The surface this nanobody covers is a mostly helical stretch of its bacterial target, a DUF465 domain-containing protein. It is a mixed surface: small nonpolar patches sit among polar side chains, with positive and negative charges close by. A binder therefore has to bury some greasy side chains and also answer the charges around them. No binding was ever measured here; both the structures and the effects described below are computed by a model that predicts structure.

Target sequence: MANSQQLRETLLRTDEEFRRLTEQHQDLKTRLHTLSHQLSRNGTEDLEKATLKKRKLQLKDRMEEILRQRHSPTDLATIGPSI

Starting nanobody sequence: QVQLVESGGGLVQAGGSLRLSCTASGRTSNIYALAWFRQAPGKEREFLATVFVNNNEPYYMDSVKGRFTISRDKGKNTVYLQMDSLKPEDTAVYYCTAISARGKLALYWGQGTQVTVSS

Predicted complex (target, then binder):
């Protein structure tokens, strides 16, 4: 847990993709909070909320995948350069 | 750039069932989700359900959950809405939509198909 948080902090400083995904994830979290307090008038806000929830999960999954790839150098040695 | 064609609407008795279909064509590679809306005369459009293309995961509004089922063929851009236990208040024009995930939502709309539920 502490090792994973240290890796996150390092990636935020050094990995442009991880930083971008983190910023996008936070933006979606903020937008979803705003939408949770709005009255839908023509259904478009309800659709937006559904799509943003899905995209937020996809961003989180991608960020966790990056963490696993950077955290497990032994897996790279086992798999080799075939990827 | 996406064209949508709905079909399967018609007249049905209360308690009956209908299955709507919608086929997307054109530049379909960027479609993130396919969805159904409806609009009754004099009312605002209502979002009903969506299905996400990457894993066919459905999402339903509470108003139709348990009565309507959204699905699609894997690898195709055809979406279905199975409507069961139909009520007169389900009478509306039903619209298929396609959602692109490039930045903001870009919505494409079909022409609609009429569903009429008689009591």
């Amino acid at each position: 847990m502490a090792n994973s948080q240290q890796l996150r902090e390092t990636l935020l400083r050094t990995d442009e993709e991880f930083r971008r995904l983190t910023e996008q994830h936070q933006d979606l979290k903020t937008r979803l909070h705003t939408l949770s307090h709005q009255l839908s008038r023509n259904g478009t806000e309800d659709l937006e909320k559904a799509t943003l929830k899905k995209r937020k999960l996809q961003l989180k999954d991608r960020m966790e995948e990056i963490l696993r790839q950077r955290h497990s150098p032994t897996d790279l040695a086992t798999i080799g350069p075939s990827i | 750039q996406v064209q949508l064609v709905e079909s399967g609407g018609g007249l049905v008795q209360a308690g009956g069932s209908l299955r709507l279909s919608c086929t997307a064509s054109g530049r379909t590679s960027n479609i993130y989700a396919l969805a159904w809306f409806r609009q009754a005369p004099g009312k605002e459009r209502e979002f009903l359900a969506t299905v996400f293309v990457n894993n066919n995961e459905p999402y339903y509004m509470d108003s139709v959950k348990g009565r309507f089922t959204i699905s699609r063929d894997k690898g195709k851009n055809t979406v279905y809405l199975q409507m069961d236990s139909l009520k007169p208040e389900d009478t509306a024009v039903y619209y298929c939509t396609a959602i692109s995930a490039r930045g903001k939502l870009a919505l494409y709309w079909g022409q609609g198909t009429q569903v009429t539920v008689s009591s």

Residues are numbered sequentially along each chain, so the nanobody numbers do not follow an antibody numbering scheme.

On the target, the covered stretch ran from N42 to Q58. L47 was its nonpolar center, with A50 and T51 further along, the acidic D46 and E48 nearby, and the basic K54 and R55 toward the far end. In the starting model, the binder's A35, F37, F47, T50 and I99 all packed against L47. Its CDR2 reached further: F52 lay on T51 and K54, Y59 on A50, and E57 formed a salt bridge with K54, to which N55 also hydrogen-bonded. In CDR1, Y32 packed on T51 and hydrogen-bonded to Q58. Each step below tested one or more substitutions on the parent, meaning the best design up to that point.

## Step 1: A35Y

A35Y changed a small CDR1 residue near the middle of the interface. According to the prediction, the A35Y variant bound the target far worse than the parent, which stayed as it was. In the parent, the binder's A35 packed on the target's L47. For Y35 the model settled on no trustworthy placement, so its new contacts cannot be read. Tyrosine is much larger than alanine, and I infer that the space beside L47 had little room for it.

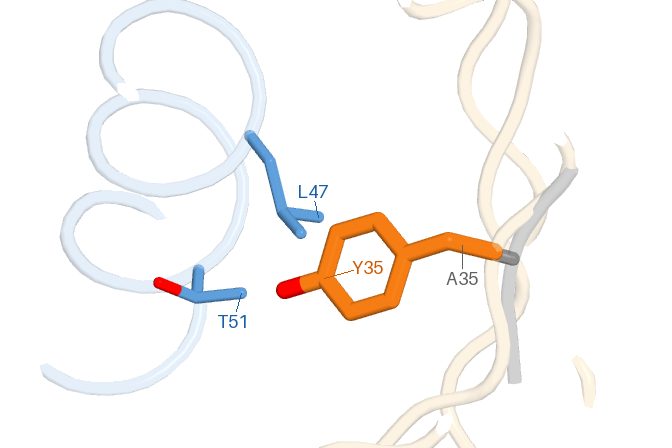
Close-up of A35Y laid onto the parent's pose, with the old side chain in gray, the new one in orange, and target residues L47 and T51 in blue. Only one of the repeated predictions is pictured each time, with dashes for its possible hydrogen bonds; the description keeps to bonds found in a majority of the models.

## Step 2: Y32I/A35L/L105T

This step combined two CDR1 substitutions, Y32I and A35L, with L105T in CDR3. My guess is that Y32I/A35L/L105T greatly weakened binding; the prediction placed it far below the parent, which was kept. Before the change, the binder's Y32 packed on T51 and hydrogen-bonded to Q58, A35 packed on L47, and L105 only grazed E48 and T51. The variant's pose was too uncertain to show what replaced those contacts. Isoleucine cannot make the side-chain hydrogen bond that tyrosine can, which may have contributed, but the three substitutions cannot be separated.

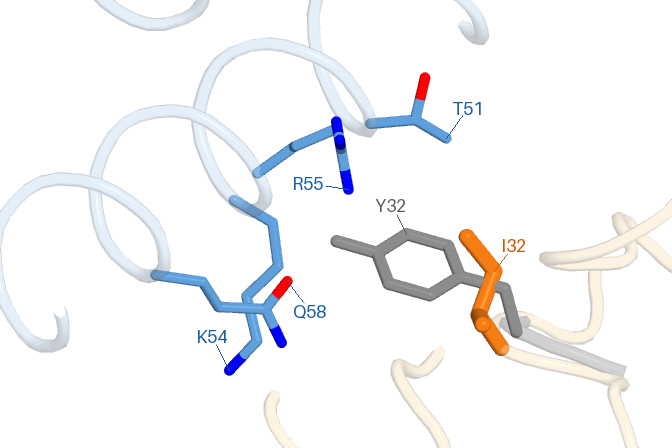
Close-up of Y32I laid onto the parent's pose, with target residues T51, K54, R55 and Q58.

## Step 3: Y32N

Y32N returned to the CDR1 position facing the target's T51 and Q58, this time alone. With Y32N introduced, the predicted affinity of the binder for the target rose, and the variant became the new parent. The contacts do not explain this. Y32 had packed on T51 and hydrogen-bonded to Q58, whereas N32 held no lasting contact with the target at all. The result suggests only that the tyrosine's visible contacts were worth less than they appeared.

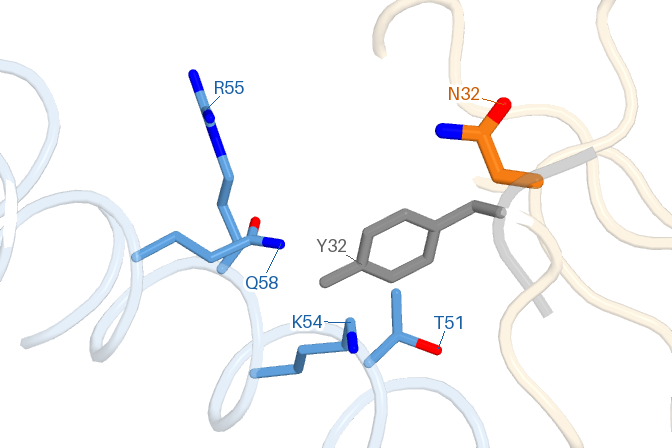
Close-up of Y32N, with target residues T51, K54, R55 and Q58.

## Step 4: A35E/Y59R/L105Y

Three loops changed together here: A35E in CDR1, Y59R in CDR2 and L105Y in CDR3. The A35E/Y59R/L105Y variant showed much reduced predicted binding to the target, so the parent still carried Y32N alone. In that parent, A35 touched L47 lightly, Y59 packed on A50, and L105 packed on E48. The model could not place the variant reliably, leaving no new contacts to compare. One plausible contributor is E35, which would bring a charge toward the nonpolar L47, though no single substitution can be blamed.

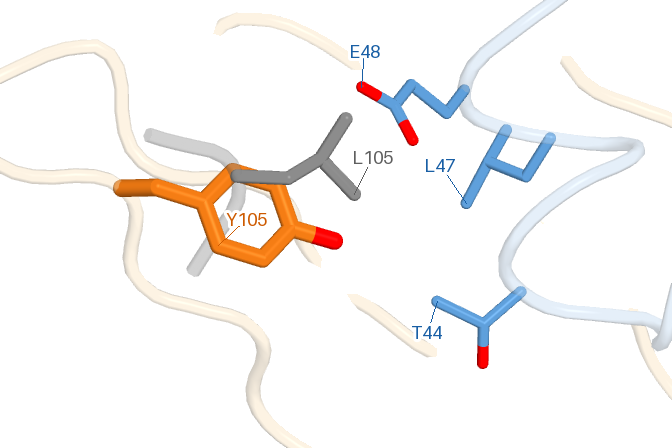
Close-up of L105Y laid onto the parent's pose, with target residues T44, L47 and E48.

## Step 5: N55D/E57D

N55D and E57D both lie in CDR2, facing the target's K54. According to the prediction, the N55D/E57D variant bound the target better than the parent, and it took over that role. Previously N55 hydrogen-bonded to K54 while E57 formed a salt bridge with it. Afterward D55 and D57 both formed salt bridges with K54, and the binder's L107 also came to pack on L47. The likely reason is charge: the pair now offered two acids to a basic lysine instead of one. The step does not show how much each substitution contributed.

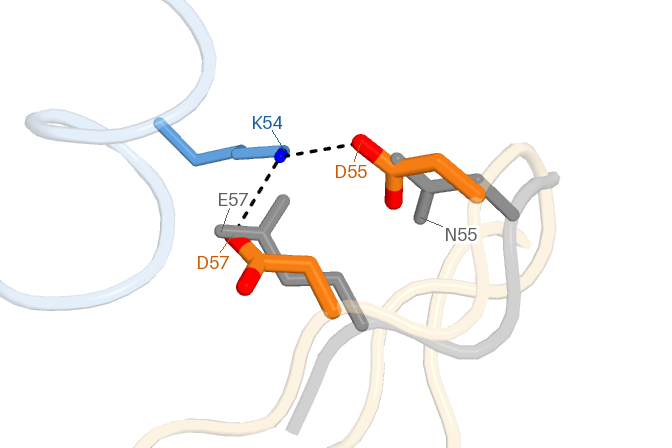
Close-up of N55D/E57D, with target residue K54.

## Step 6: T50N/L105N

T50N in CDR2 and L105N in CDR3 were tried together. My guess is that T50N/L105N strongly weakened binding, since the variant was predicted to be far worse than the parent, which remained in place. N50 still packed on L47, as T50 had. L105, however, had packed on E48, and N105 kept no stable contact. Elsewhere, F37 lost its packing on T44 and L107 its packing on L47, while E44 and R45 gained contacts with R41 and N42. Swapping a nonpolar leucine for a polar asparagine may have cost packing at 105, but T50N could share the blame.

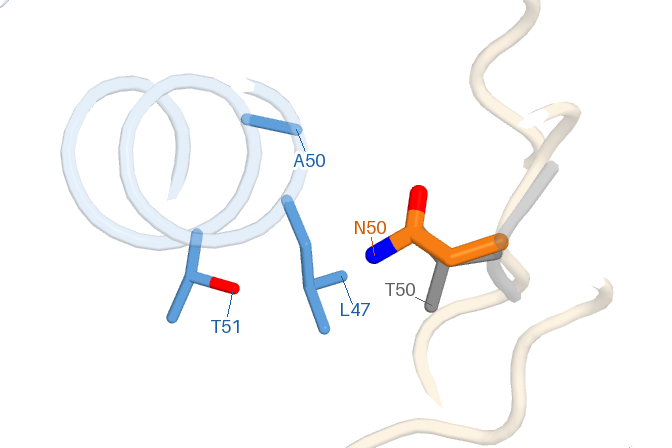
Close-up of T50N, with target residues L47, A50 and T51.

## Step 7: N54S

N54S sat in CDR2, beside the acidic pair, at a residue that had no stable contact with the target. With N54S introduced, the predicted affinity of the binder for the target held steady, and the parent was retained. The new S54 hydrogen-bonded to Q58, but L107 no longer packed on L47. A polar contact gained and a nonpolar one lost may have roughly offset each other.

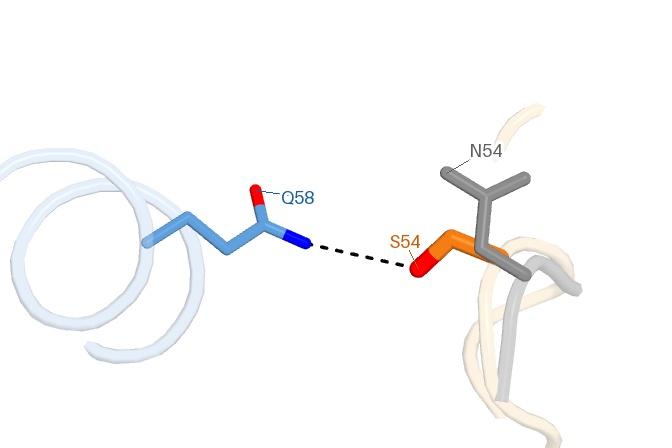
Close-up of N54S, with target residue Q58.

## Step 8: D57G

D57G removed one of the two CDR2 acids near the target's K54. The D57G variant showed reduced predicted binding to the target, and the parent kept D57. That aspartate had formed a salt bridge with K54; G57 barely reached the lysine. The neighboring D55 lost its salt bridge as well, although N56 now packed on K54. Glycine has no side chain to carry a charge, so the lost attraction to K54 is a reasonable explanation.

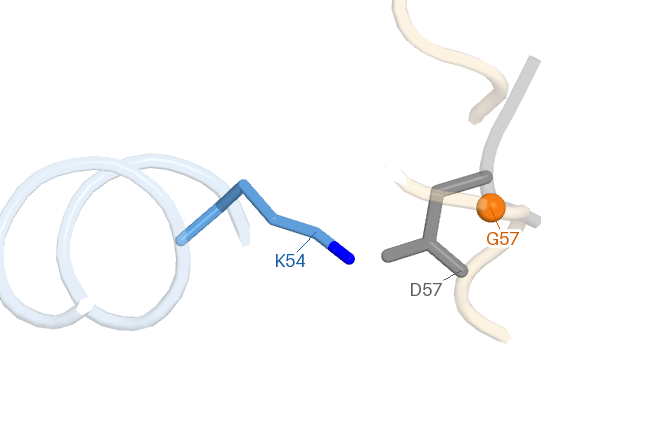
Close-up of D57G, with target residue K54.

## Step 9: A35V/F52L

This step paired A35V in CDR1 with F52L in CDR2. According to the prediction, the A35V/F52L variant bound the target far worse than the parent, which did not change. In the parent, A35 lightly touched L47, and F52 packed on both T51 and K54. The variant yielded no dependable pose, so the fate of those contacts is unknown. Both substitutions altered side-chain size, one upward and one downward, and either could have disturbed the fit.

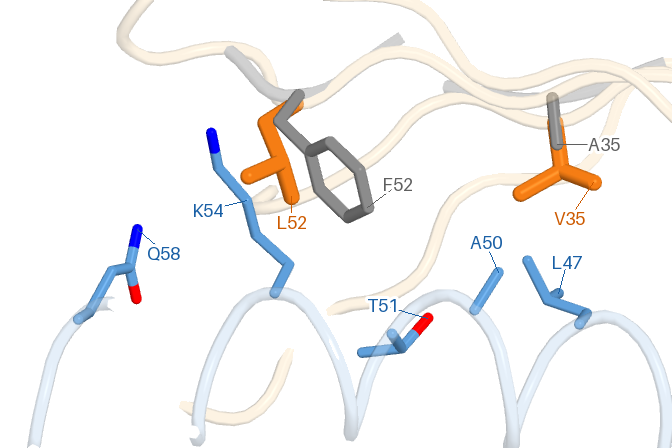
Close-up of A35V/F52L laid onto the parent's pose, with target residues L47, A50, T51, K54 and Q58.

## Step 10: D57E/L107F

D57E lengthened an acid in CDR2, and L107F put an aromatic ring in CDR3. My guess is that D57E/L107F weakened binding, as the prediction ranked it below the parent, which was left alone. The contacts give little reason for it. E57 kept the salt bridge with K54, F107 still packed on L47 as L107 had, and two contacts were even gained: A35 on L47 and W109 on T44. Which substitution did the harm remains open.

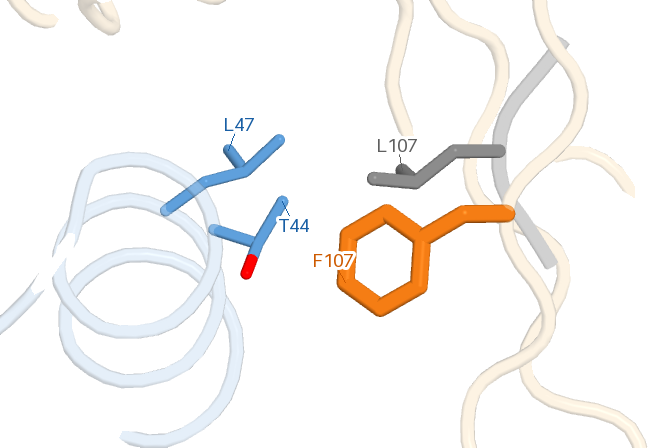
Close-up of L107F, with target residues T44 and L47.

## Step 11: F52Y/D55N/D57Q

All three substitutions, F52Y, D55N and D57Q, fell in CDR2. With F52Y/D55N/D57Q introduced, the predicted affinity of the binder for the target fell sharply, and the parent stood. Its F52 packed on T51 and K54, and D55 and D57 both formed salt bridges with K54. No reliable arrangement emerged for the replacements. Still, D55N and D57Q erased both negative charges facing K54, which probably hurt; the part played by F52Y cannot be isolated.

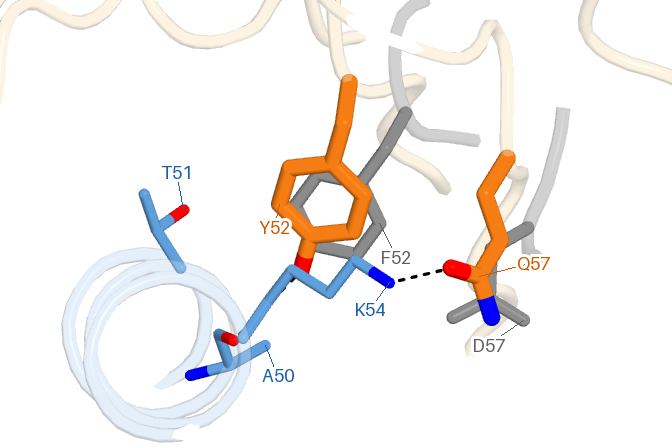
Close-up of F52Y and D57Q, with target residues A50, T51 and K54.

## Step 12: D55E/I99W/L105Y

D55E in CDR2 was joined by I99W and L105Y in CDR3. The D55E/I99W/L105Y variant showed much reduced predicted binding to the target, so none of the three was adopted. E55 gave up the salt bridge with K54, packing on the lysine and hydrogen-bonding to Q58 instead. W99 still packed on L47, as I99 had, but Y105 lost the contact L105 had made with E48. L107 shifted from L47 to T44, and D57 gained packing on K54. The larger rings in CDR3 may have upset the packing, though D55E is an equally possible cause.

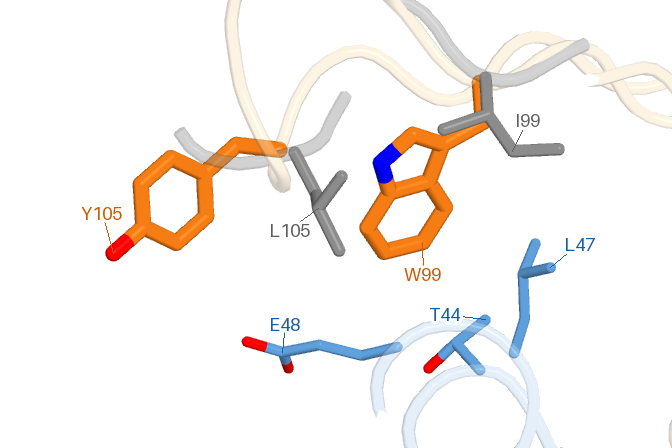
Close-up of I99W and L105Y, with the parent laid onto the variant's pose and target residues T44, L47 and E48.

## Step 13: N32F/N54S/A101L

N32F in CDR1, N54S in CDR2 and A101L in CDR3 were combined. According to the prediction, the N32F/N54S/A101L variant bound the target better than the parent and replaced it. None of the three original residues had a stable target contact. Now F32 packed on T51, K54, R55 and Q58, L101 packed on T51 and R55, and S54 hydrogen-bonded to Q58. Two larger nonpolar side chains probably covered more of this end of the target. N54S alone had made no difference earlier, but the gain cannot be divided among the three.

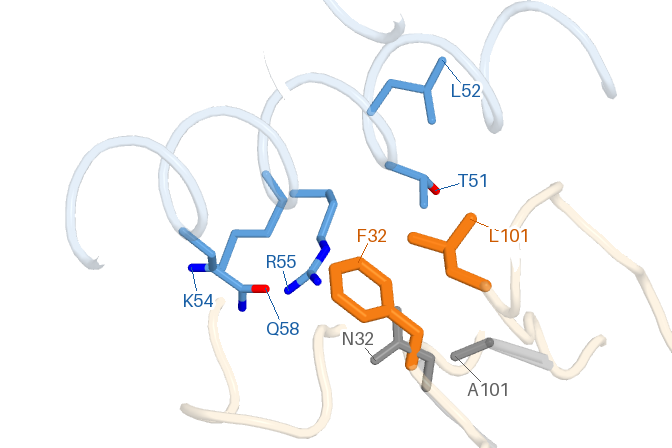
Close-up of N32F and A101L, with target residues T51, L52, K54, R55 and Q58.

## Step 14: F32H

F32H tested the new CDR1 phenylalanine by itself. My guess is that F32H weakened binding; the variant was predicted to be worse than the parent, which kept F32. The phenylalanine had packed on T51, K54, R55 and Q58, whereas H32 only brushed T51, R55 and Q58. F52 gained packing on A50, apparently without making up the difference. Histidine is smaller and more polar than phenylalanine, which fits the weaker packing.

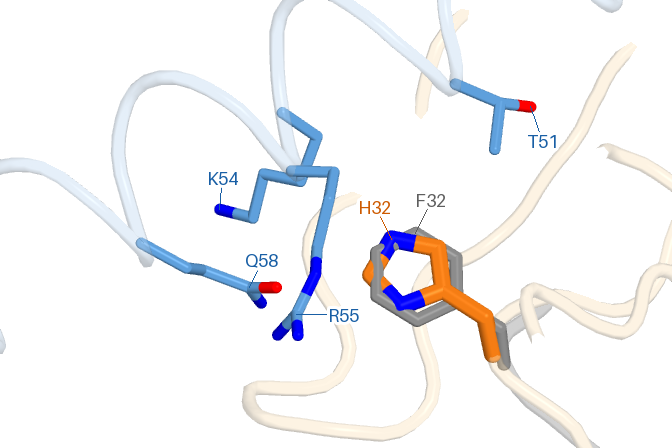
Close-up of F32H, with target residues T51, K54, R55 and Q58.

## Step 15: L107V

L107V trimmed a nonpolar CDR3 side chain near the target's L47. With L107V introduced, the predicted affinity of the binder for the target was essentially unchanged, and the parent kept its leucine. L107 had made only light contact with T44 and L47; V107 packed on L47, while T50 lost its packing there. Both side chains are nonpolar, so it is plausible that either could serve at this spot.

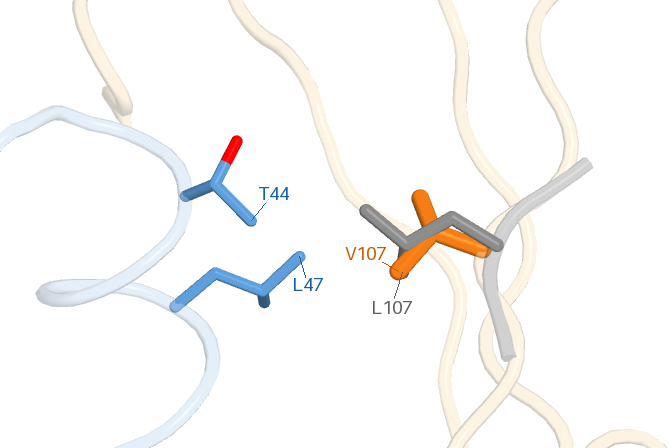
Close-up of L107V, with target residues T44 and L47.

## Step 16: F52M/D57R/Y59H

F52M, D57R and Y59H changed three CDR2 residues at once. The F52M/D57R/Y59H variant showed about the same predicted binding to the target as the parent, which was not replaced. M52 still packed on T51 and K54, and H59 still packed on A50. R57, by contrast, replaced a salt bridge with a positive charge close to the positive K54. F32 lost K54 and Q58 but gained L52, I99 let go of L47, and A33 and T50 gained packing on T51. The like charges would be expected to cost something, so the other changes may have compensated.

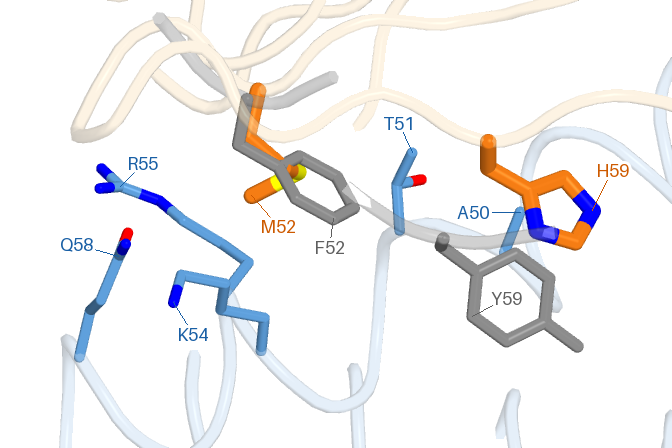
Close-up of F52M and Y59H, with target residues A50, T51, K54, R55 and Q58.

## Step 17: F52L

F52L changed the CDR2 phenylalanine alone. According to the prediction, the F52L variant bound the target far worse than the parent, so F52 stayed. The phenylalanine had packed on T51 and K54; L52 kept only K54. F32 also lost its packing on K54, and D55 lost its salt bridge there. Leucine is shorter than phenylalanine, or than the methionine tried before it, and may not have filled the gap near T51.

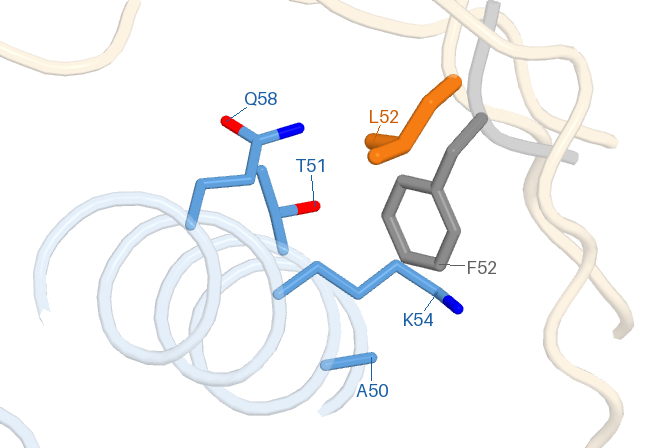
Close-up of F52L, with target residues A50, T51, K54 and Q58.

## Step 18: F52P/L105V

F52P in CDR2 was paired with L105V in CDR3. My guess is that F52P/L105V weakened binding, because it was predicted to be worse than the parent, which again held. P52 kept K54 but lost T51, while V105 still packed on E48 as L105 had. I99 gained T51, L101 gained L52, and W109 gained T44. The small proline probably filled less space than phenylalanine, though L105V may also have contributed.

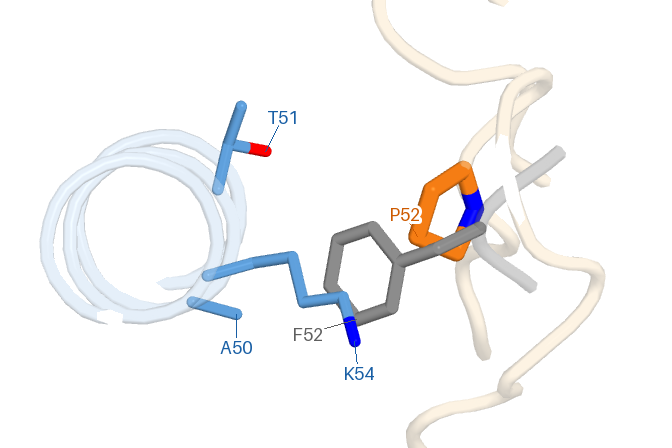
Close-up of F52P, with target residues A50, T51 and K54.

## The best design

The best design was the parent set at step 13. Relative to the start it carried Y32F, N54S, N55D, E57D and A101L, and its predicted binding was far better.

Final nanobody sequence: QVQLVESGGGLVQAGGSLRLSCTASGRTSNIFALAWFRQAPGKEREFLATVFVSDNDPYYMDSVKGRFTISRDKGKNTVYLQMDSLKPEDTAVYYCTAISLRGKLALYWGQGTQVTVSS

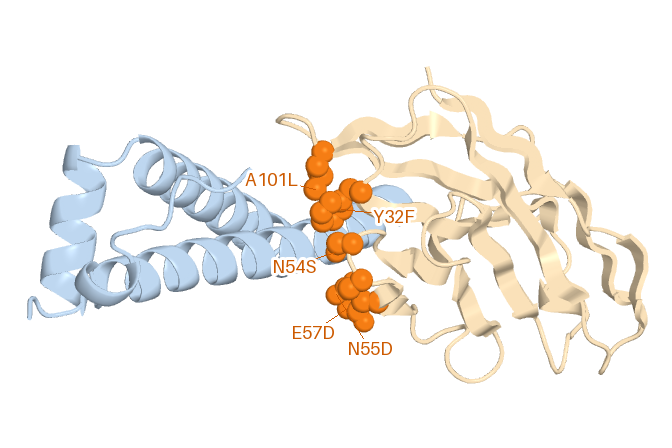
The whole final complex, with the target in pale blue, the binder in pale orange, and the side chains that differ from the start as orange spheres.

## What this target wants from a binder

The predictions favored a nonpolar center, acids facing K54, and good coverage of the surface around T51.

At the center, the target's L47 was met by the binder's A35, F37, F47, T50 and I99. Position 35 favored staying small: A35Y alone did great harm, and leucine, valine and glutamate each appeared only in combinations that fared badly. At 107, leucine and valine were interchangeable. Every combination that replaced L105 lost ground, so leucine is the cautious choice there, although its own contribution was never isolated.

Facing K54, the predictions favored aspartate at 55 and 57. D57G alone was harmful, and neutralizing both acids came with a large loss. The rule is not absolute, because D57R was tolerated alongside F52M and Y59H. Glutamate at either position appeared only in weaker combinations, so its own effect is uncertain.

Around T51, phenylalanine at 52 was favored and leucine was clearly poor; methionine was tolerated in company. At 32, phenylalanine was favored over histidine, yet asparagine had also outdone the original tyrosine, so contact alone is an imperfect guide. L101 and S54 arrived together with F32, and S54 alone was neutral, leaving the value of L101 promising but unproven.

The things to avoid, on these predictions, are bulk at 35, a shortened side chain at 52, and the loss of negative charge near K54 without something to compensate.